# Mutations in a nanobody designed against a DUF1330 protein

The target is a bacterial DUF1330 domain-containing protein.

Target sequence: MSRTSVDDSSAYDHRMAKGYWVVAYRWVSDPDALAKYGAQAGPVVLAEGGRFVVRGGKATGREHGAAERTVVVEFPSYDAAVAAYESDAYQAAVRILDGVAERDFRIVEGPE

Starting nanobody, numbered sequentially along the chain: QVQLQESGGGLVQAGGSLRLSCAASGYTLSNLAVAWYRQAPGKEREFVAAIIGEALTDYADSVKGRFTISRDNAKNTVYLQMNSLKPEDTAVYYCAAVDYSGRDVSVYWGQGTQVTVSS

All structures and binding effects here are computed rather than measured, and may be mistaken.

## 1. D58A

Binder D58, in CDR2, lies against target K36. With alanine in its place, the nanobody is predicted to bind far worse, and the starting design remains the current lead. No reliable pose emerges, but the loss of a negative charge beside the lysine is a plausible cause.

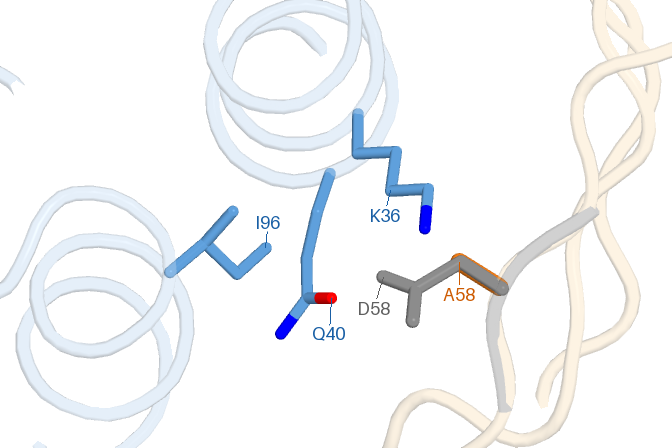
D58A laid onto the starting pose, with the old side chain gray, the new one orange, and target K36, Q40 and I96 blue. Here and below, any dashes link polar atoms that lie close in one sampled model; the text counts only contacts that most of the models share.

## 2. L56E and Y100E

Binder L56 in CDR2 touches target D32 and K36, while Y100 in CDR3 contacts target G38, A39 and R55 and hydrogen-bonds to the G38 backbone. Glutamate at both positions is computed to be strongly unfavorable. The complex is too uncertain to read, though E56 may repel target D32.

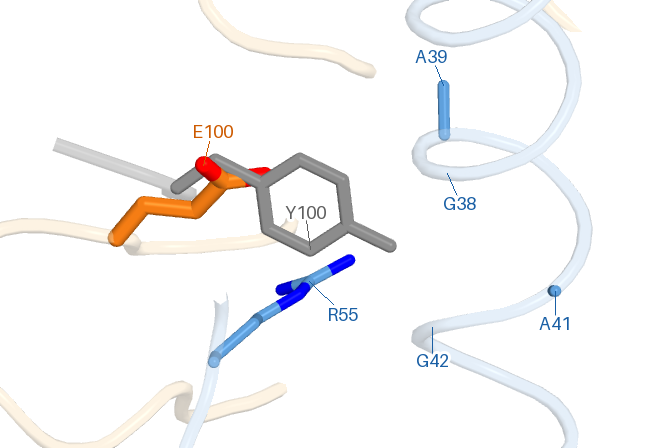
Y100E beside target G38, A39, G42 and R55.

## 3. A33I, D58N and V98L

Binder A33 in CDR1 only grazes target A39, D58 meets target K36, and V98 in CDR3 rests on target P43. This variant is predicted to bind better and becomes the current lead.

I33 and L98 both sit against target A39, with L98 still on P43, and N58 keeps target K36 while adding a hydrogen bond to Q40. Binder Y37 loses its hydrogen bond to the Q40 backbone, and Y100 its packing against target R55. Fuller hydrophobic coverage of the target helix may outweigh these losses, but no single mutation can be credited.

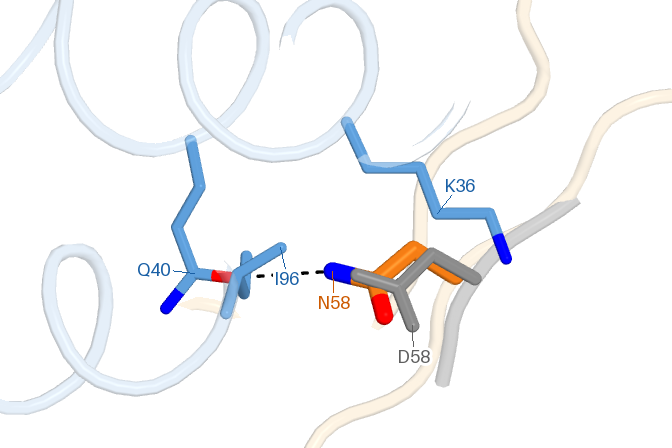
D58N with target K36, Q40 and I96.

## 4. L56Y

Tyrosine replaces the binder leucine that touches target D32 and K36. The mutation is computed to be highly unfavorable and is dropped. No dependable pose is found; the larger, rigid ring may fit poorly against the helix.

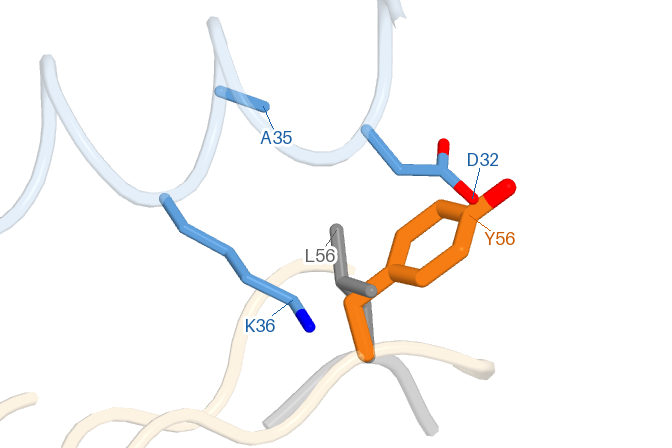
L56Y overlaid on the lead's pose, near target D32, A35 and K36.

## 5. I52V, L56D and Y100A

In CDR2, I52 contacts target K36 and A39, and L56 contacts D32 and K36. Binder Y100 hydrogen-bonds to target G38, G42 and R55. Shortening all three gives a variant predicted to bind much worse, so the lead stands. Its placement is unresolved, perhaps because it sheds nonpolar surface and puts an acid near target D32.

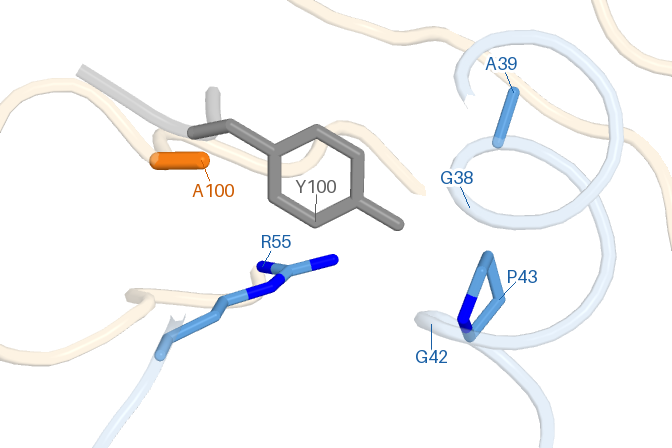
Y100A among target G38, A39, G42, P43 and R55.

## 6. N58P and L98P

Prolines replace binder N58, which meets target K36 and Q40, and L98, which covers target A39 and P43. The pair is computed to be very unfavorable and is not kept. There is no trustworthy pose, but proline restricts the backbone and removes its amide hydrogen, which could distort either segment.

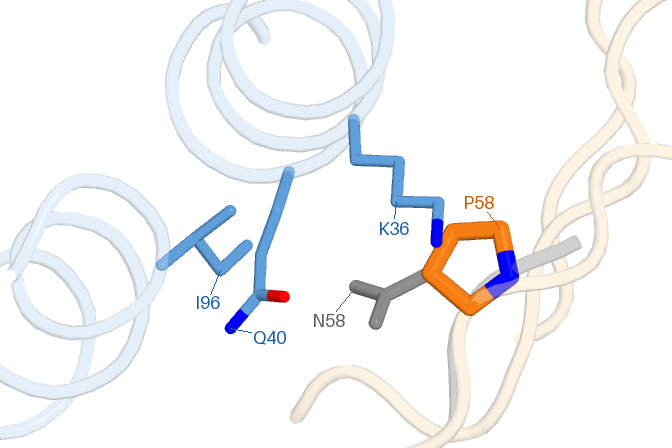
N58P on the lead's pose, with target K36, Q40 and I96.

## 7. D104E

Binder D104, in CDR3, has no consistent contact with the target. Lengthened to glutamate, it gives a nanobody predicted to bind far worse, and the lead is unchanged. No clear pose results, and the contacts do not explain the loss.

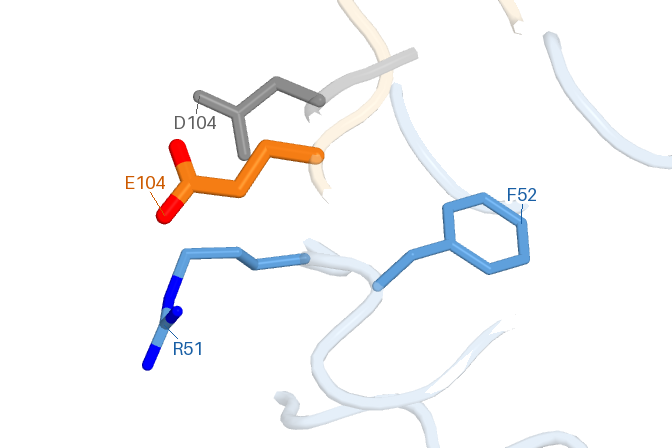
D104E with target R51 and F52.

## 8. G53T and V107L

Binder G53 in CDR2 makes no lasting target contact, whereas V107 in CDR3 touches target P43 and L46. Together the mutations are computed to be favorable, and both enter the current lead.

L107 keeps the same partners, and T53 still has none. Elsewhere, binder Y37 regains its hydrogen bond to the target Q40 backbone, L98 reaches target G42, and Y100 again lies against target R55. Leucine may fill the hydrophobic patch more fully, or threonine may steady CDR2; the variant cannot separate the two.

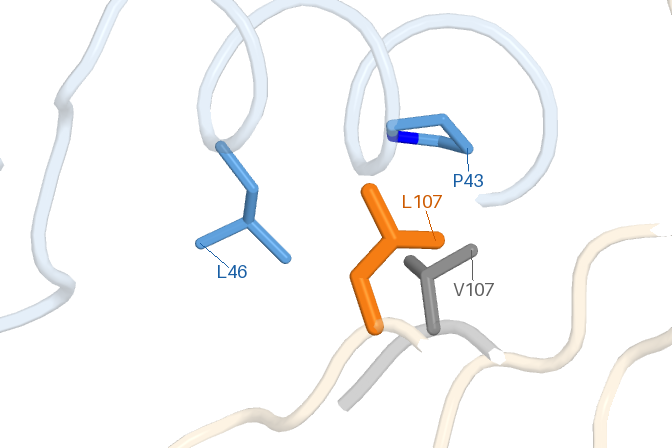
V107L beside target P43 and L46.

## 9. I33V, A50I and Y100L

Binder I33 sits against target A39, which A50 in CDR2 only brushes, and Y100 engages target R55. The variant is predicted to bind much worse and is set aside. Its new contacts are uncertain, leaving crowding at position 50 and loss of the aromatic ring among the possible causes.

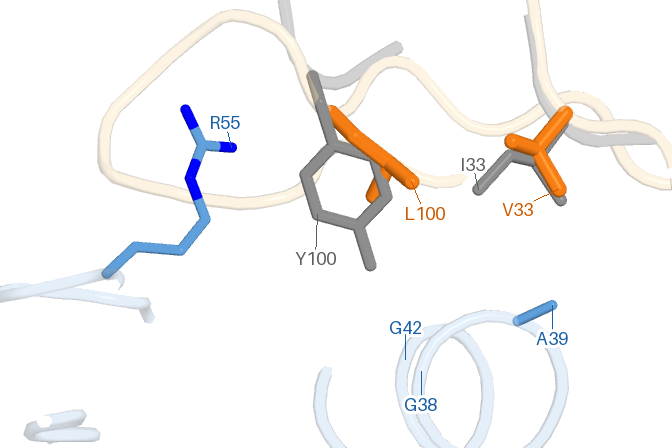
Y100L and I33V on the lead's pose, with target G38, A39, G42 and R55.

## 10. I33L, L56V and Y100S

These mutations alter binder I33 at target A39, L56 at target D32 and K36, and Y100 at target R55. The combination is computed to be strongly unfavorable, leaving the lead in place. No pose is well defined; valine and serine may be too short to replace the former packing.

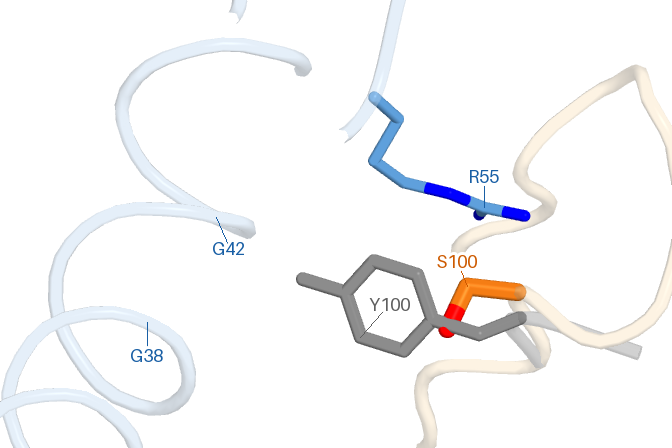
Y100S overlaid on the lead's pose, near target G38, G42 and R55.

## 11. L56H, N58R and Y100L

Binder L56 and N58 share target K36 and also meet D32 and Q40, respectively, while Y100 contacts target R55. Predicted to bind far worse, this variant is discarded. It has no reliable placement, and repulsion between the new arginine and target K36 is one plausible contributor.

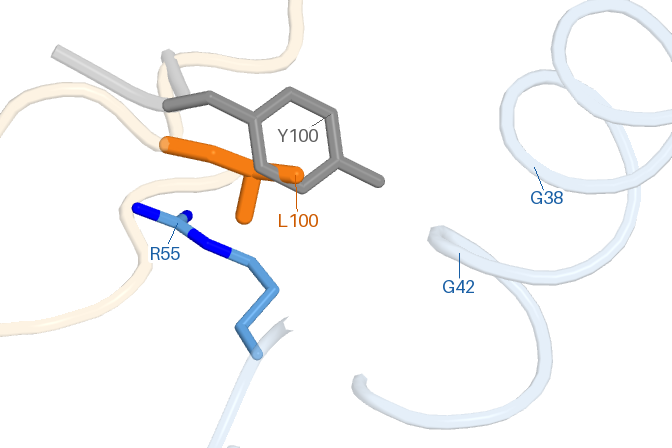
Y100L on the lead's pose, beside target G38, G42 and R55.

## 12. L56H, Y100R and V105I

Binder V105 in CDR3 nestles against target L46, F52 and R55. Y100 also touches that arginine, and L56 touches target D32 and K36. The three mutations are computed to be highly unfavorable, and none is retained. The interface is unresolved, although R100 would bring a positive charge close to target R55.

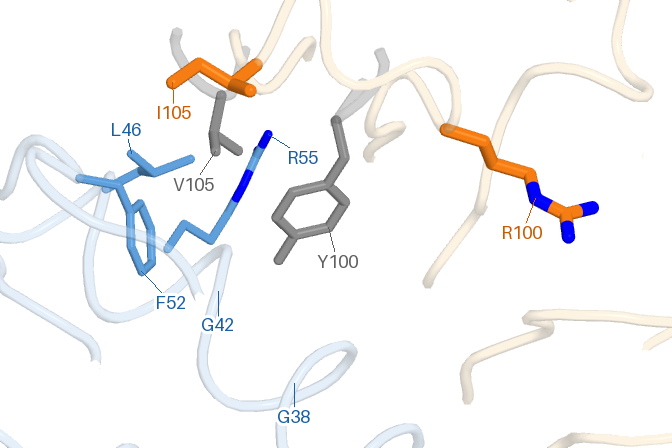
V105I and Y100R on the lead's pose, with target G38, L46, F52 and R55.

## 13. A50I, L98W and L107F

Binder A50 skims target A39, L98 covers target G42 and P43, and L107 meets P43 and L46. With all three enlarged, the nanobody is predicted to bind much worse, and the lead holds. No convincing pose appears, possibly because the space along the helix cannot take so much bulk.

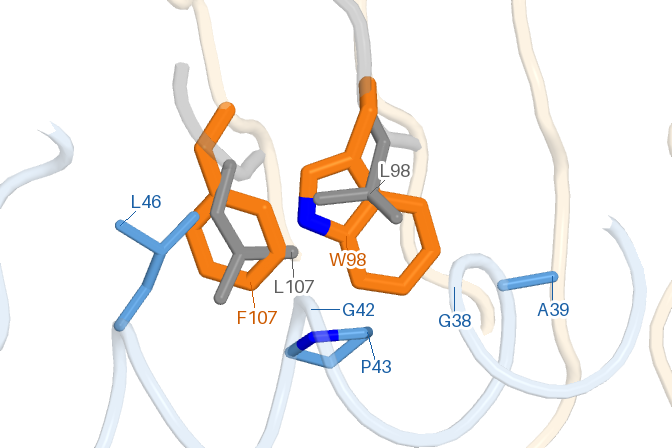
L98W and L107F on the lead's pose, facing target A39, G42, P43 and L46.

## 14. L56R and L98I

Two binder leucines change: L56, beside target D32 and K36, and L98, over target G42 and P43. The result is computed to be very unfavorable and is not carried forward. With the pose uncertain, either arginine's charge near K36 or isoleucine's branching close to the backbone could be responsible.

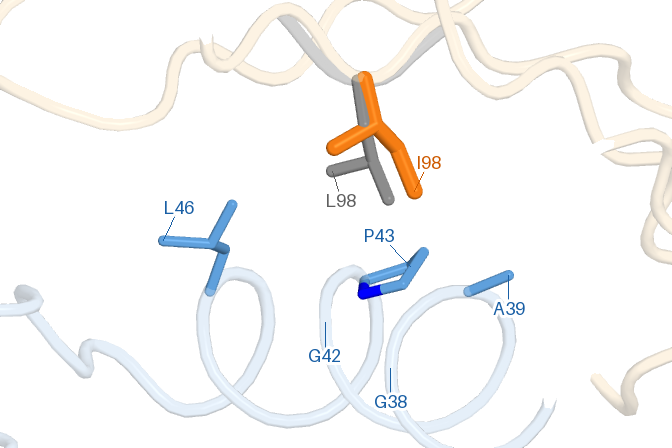
L98I laid onto the lead's pose, near target A39, G42 and P43.

## 15. I52V, N58Q and L98F

Binder I52 spans target A35, K36 and A39, N58 meets target K36 and Q40, and L98 touches target G42 and P43. This variant is predicted to bind far worse than the lead, which stays. Its contacts cannot be assigned, but each mutation broadly preserves polarity, suggesting that side-chain size and shape matter.

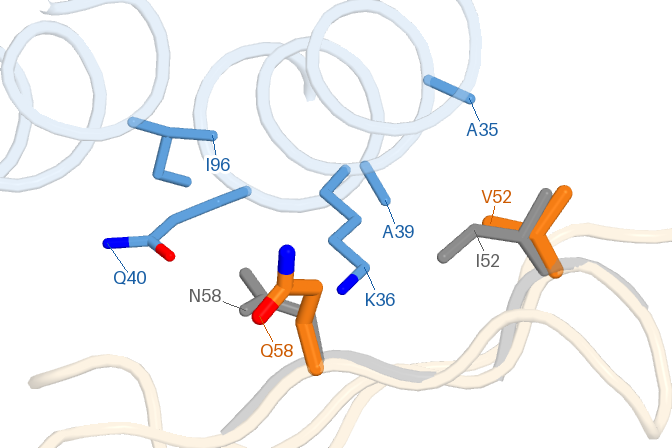
N58Q and I52V on the lead's pose, with target A35, K36, A39 and Q40.

## 16. I33E, R103P and L107V

Binder I33 touches target A39, L107 touches target P43 and L46, and R103 in CDR3 has no regular target partner. The set is computed to be strongly unfavorable and is dropped. No dependable complex is modelled; a charge at a nonpolar contact, a constrained loop and a shorter residue 107 might each contribute.

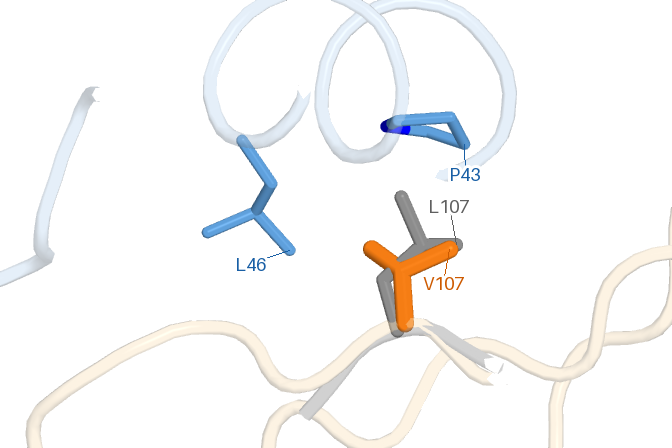
L107V overlaid on the lead's pose, beside target P43 and L46.

## 17. L56H and N58V

Binder L56 rests against target D32 and K36, and N58 touches K36 while hydrogen-bonding to target Q40. The double mutant is predicted to bind much worse, so the lead is kept. The pose is unclear, and neither replacement may fit around the lysine as its predecessor does.

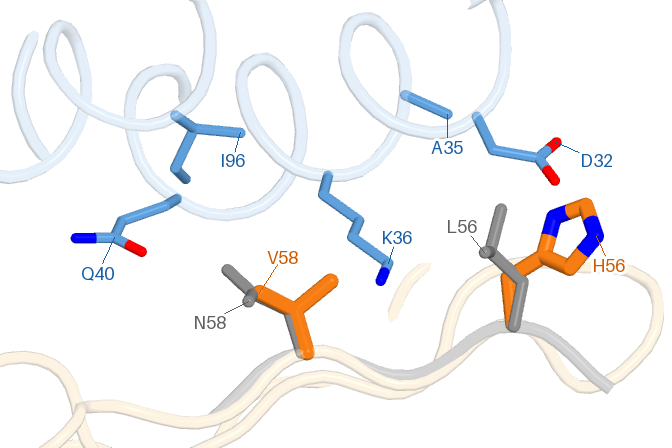
N58V and L56H on the lead's pose, with target D32, K36 and Q40.

## 18. N58D

Binder N58, which contacts target K36 and hydrogen-bonds to Q40, returns to aspartate. This variant is predicted to bind far better and becomes the current lead.

D58 stays against K36 but lacks the bond to Q40. Binder L98 trades target G42 for A39, Y100 gains contact with target G38, and Y37 loses its contacts with target Q40 and P43. Because aspartate and asparagine are nearly the same size, attraction to the lysine's positive charge is the likely explanation. The gain in variant 3 therefore probably arises despite D58N.

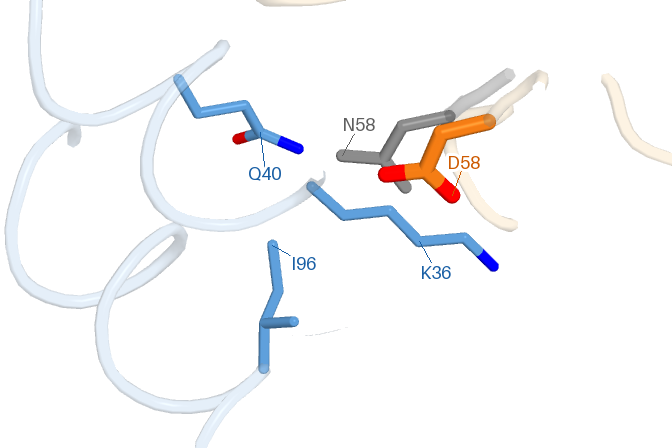
N58D beside target K36, Q40 and I96.

## 19. D58N, Y100E and S106R

Binder D58 touches target K36, Y100 packs and hydrogen-bonds with target G38 and R55, and S106 in CDR3 grazes target L46. The variant is computed to be unfavorable and does not replace the lead.

N58 keeps K36 and bonds to target Q40 again, E100 retains only its backbone hydrogen bond to R55, and R106 still only grazes L46. Binder L98 loses target A39 and P43, and L107 loses L46. Removing the charge at position 58 could account for the decline, so the effects of the other two mutations remain uncertain.

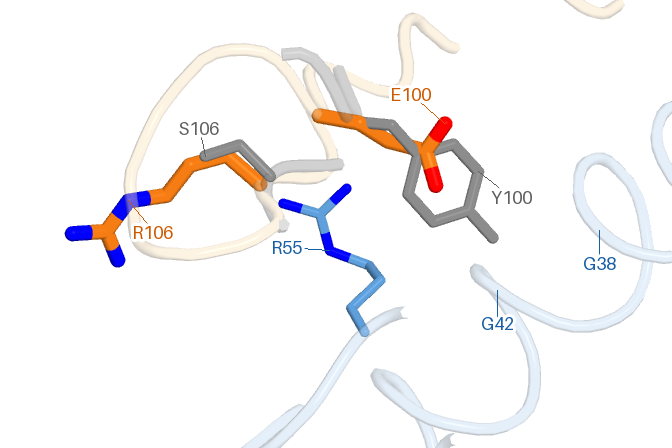
Y100E and S106R with target G38, G42 and R55.

## The resulting design and the target's preferences

The best design overall is variant 18, which carries A33I, G53T, V98L and V107L and is predicted to bind far better than the start, with a confidently modelled interface.

Final sequence: QVQLQESGGGLVQAGGSLRLSCAASGYTLSNLIVAWYRQAPGKEREFVAAIITEALTDYADSVKGRFTISRDNAKNTVYLQMNSLKPEDTAVYYCAALDYSGRDVSLYWGQGTQVTVSS

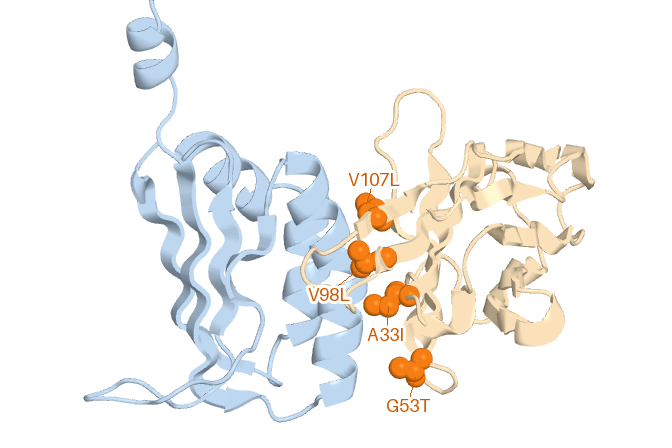
The whole final complex, with the target pale blue, the binder pale orange, and side chains that differ from the start as orange spheres.

The predictions favor a binder that surrounds target K36 with aspartate at 58, leucine at 56 and isoleucine at 52. Single mutations give the clearest evidence: aspartate is preferred to alanine and to asparagine, despite the latter's extra hydrogen bond, and leucine at 56 is preferred to tyrosine.

Along target A39, P43 and L46, the predictions favor medium-sized aliphatic side chains, namely binder I33, L98 and L107, although these are tested only in combinations. Binder Y100 meets target G38 and R55, V105 covers target F52 and R55, and the backbones of Y100 and G102 hydrogen-bond to that arginine. Every variant lacking Y100 is predicted to bind worse, but none changes it alone. In the framework, F47 touches target Q40, and E44 lies near the like-charged target D88, a possible liability that is untested.

The predictions argue against lengthening binder D104, for reasons the contacts do not reveal. Less directly, combined mutations suggest avoiding positive charges near target K36 and R55, charged residues at binder positions 33 and 56, aromatic bulk at 98 and 107, and prolines at 58, 98 and 103.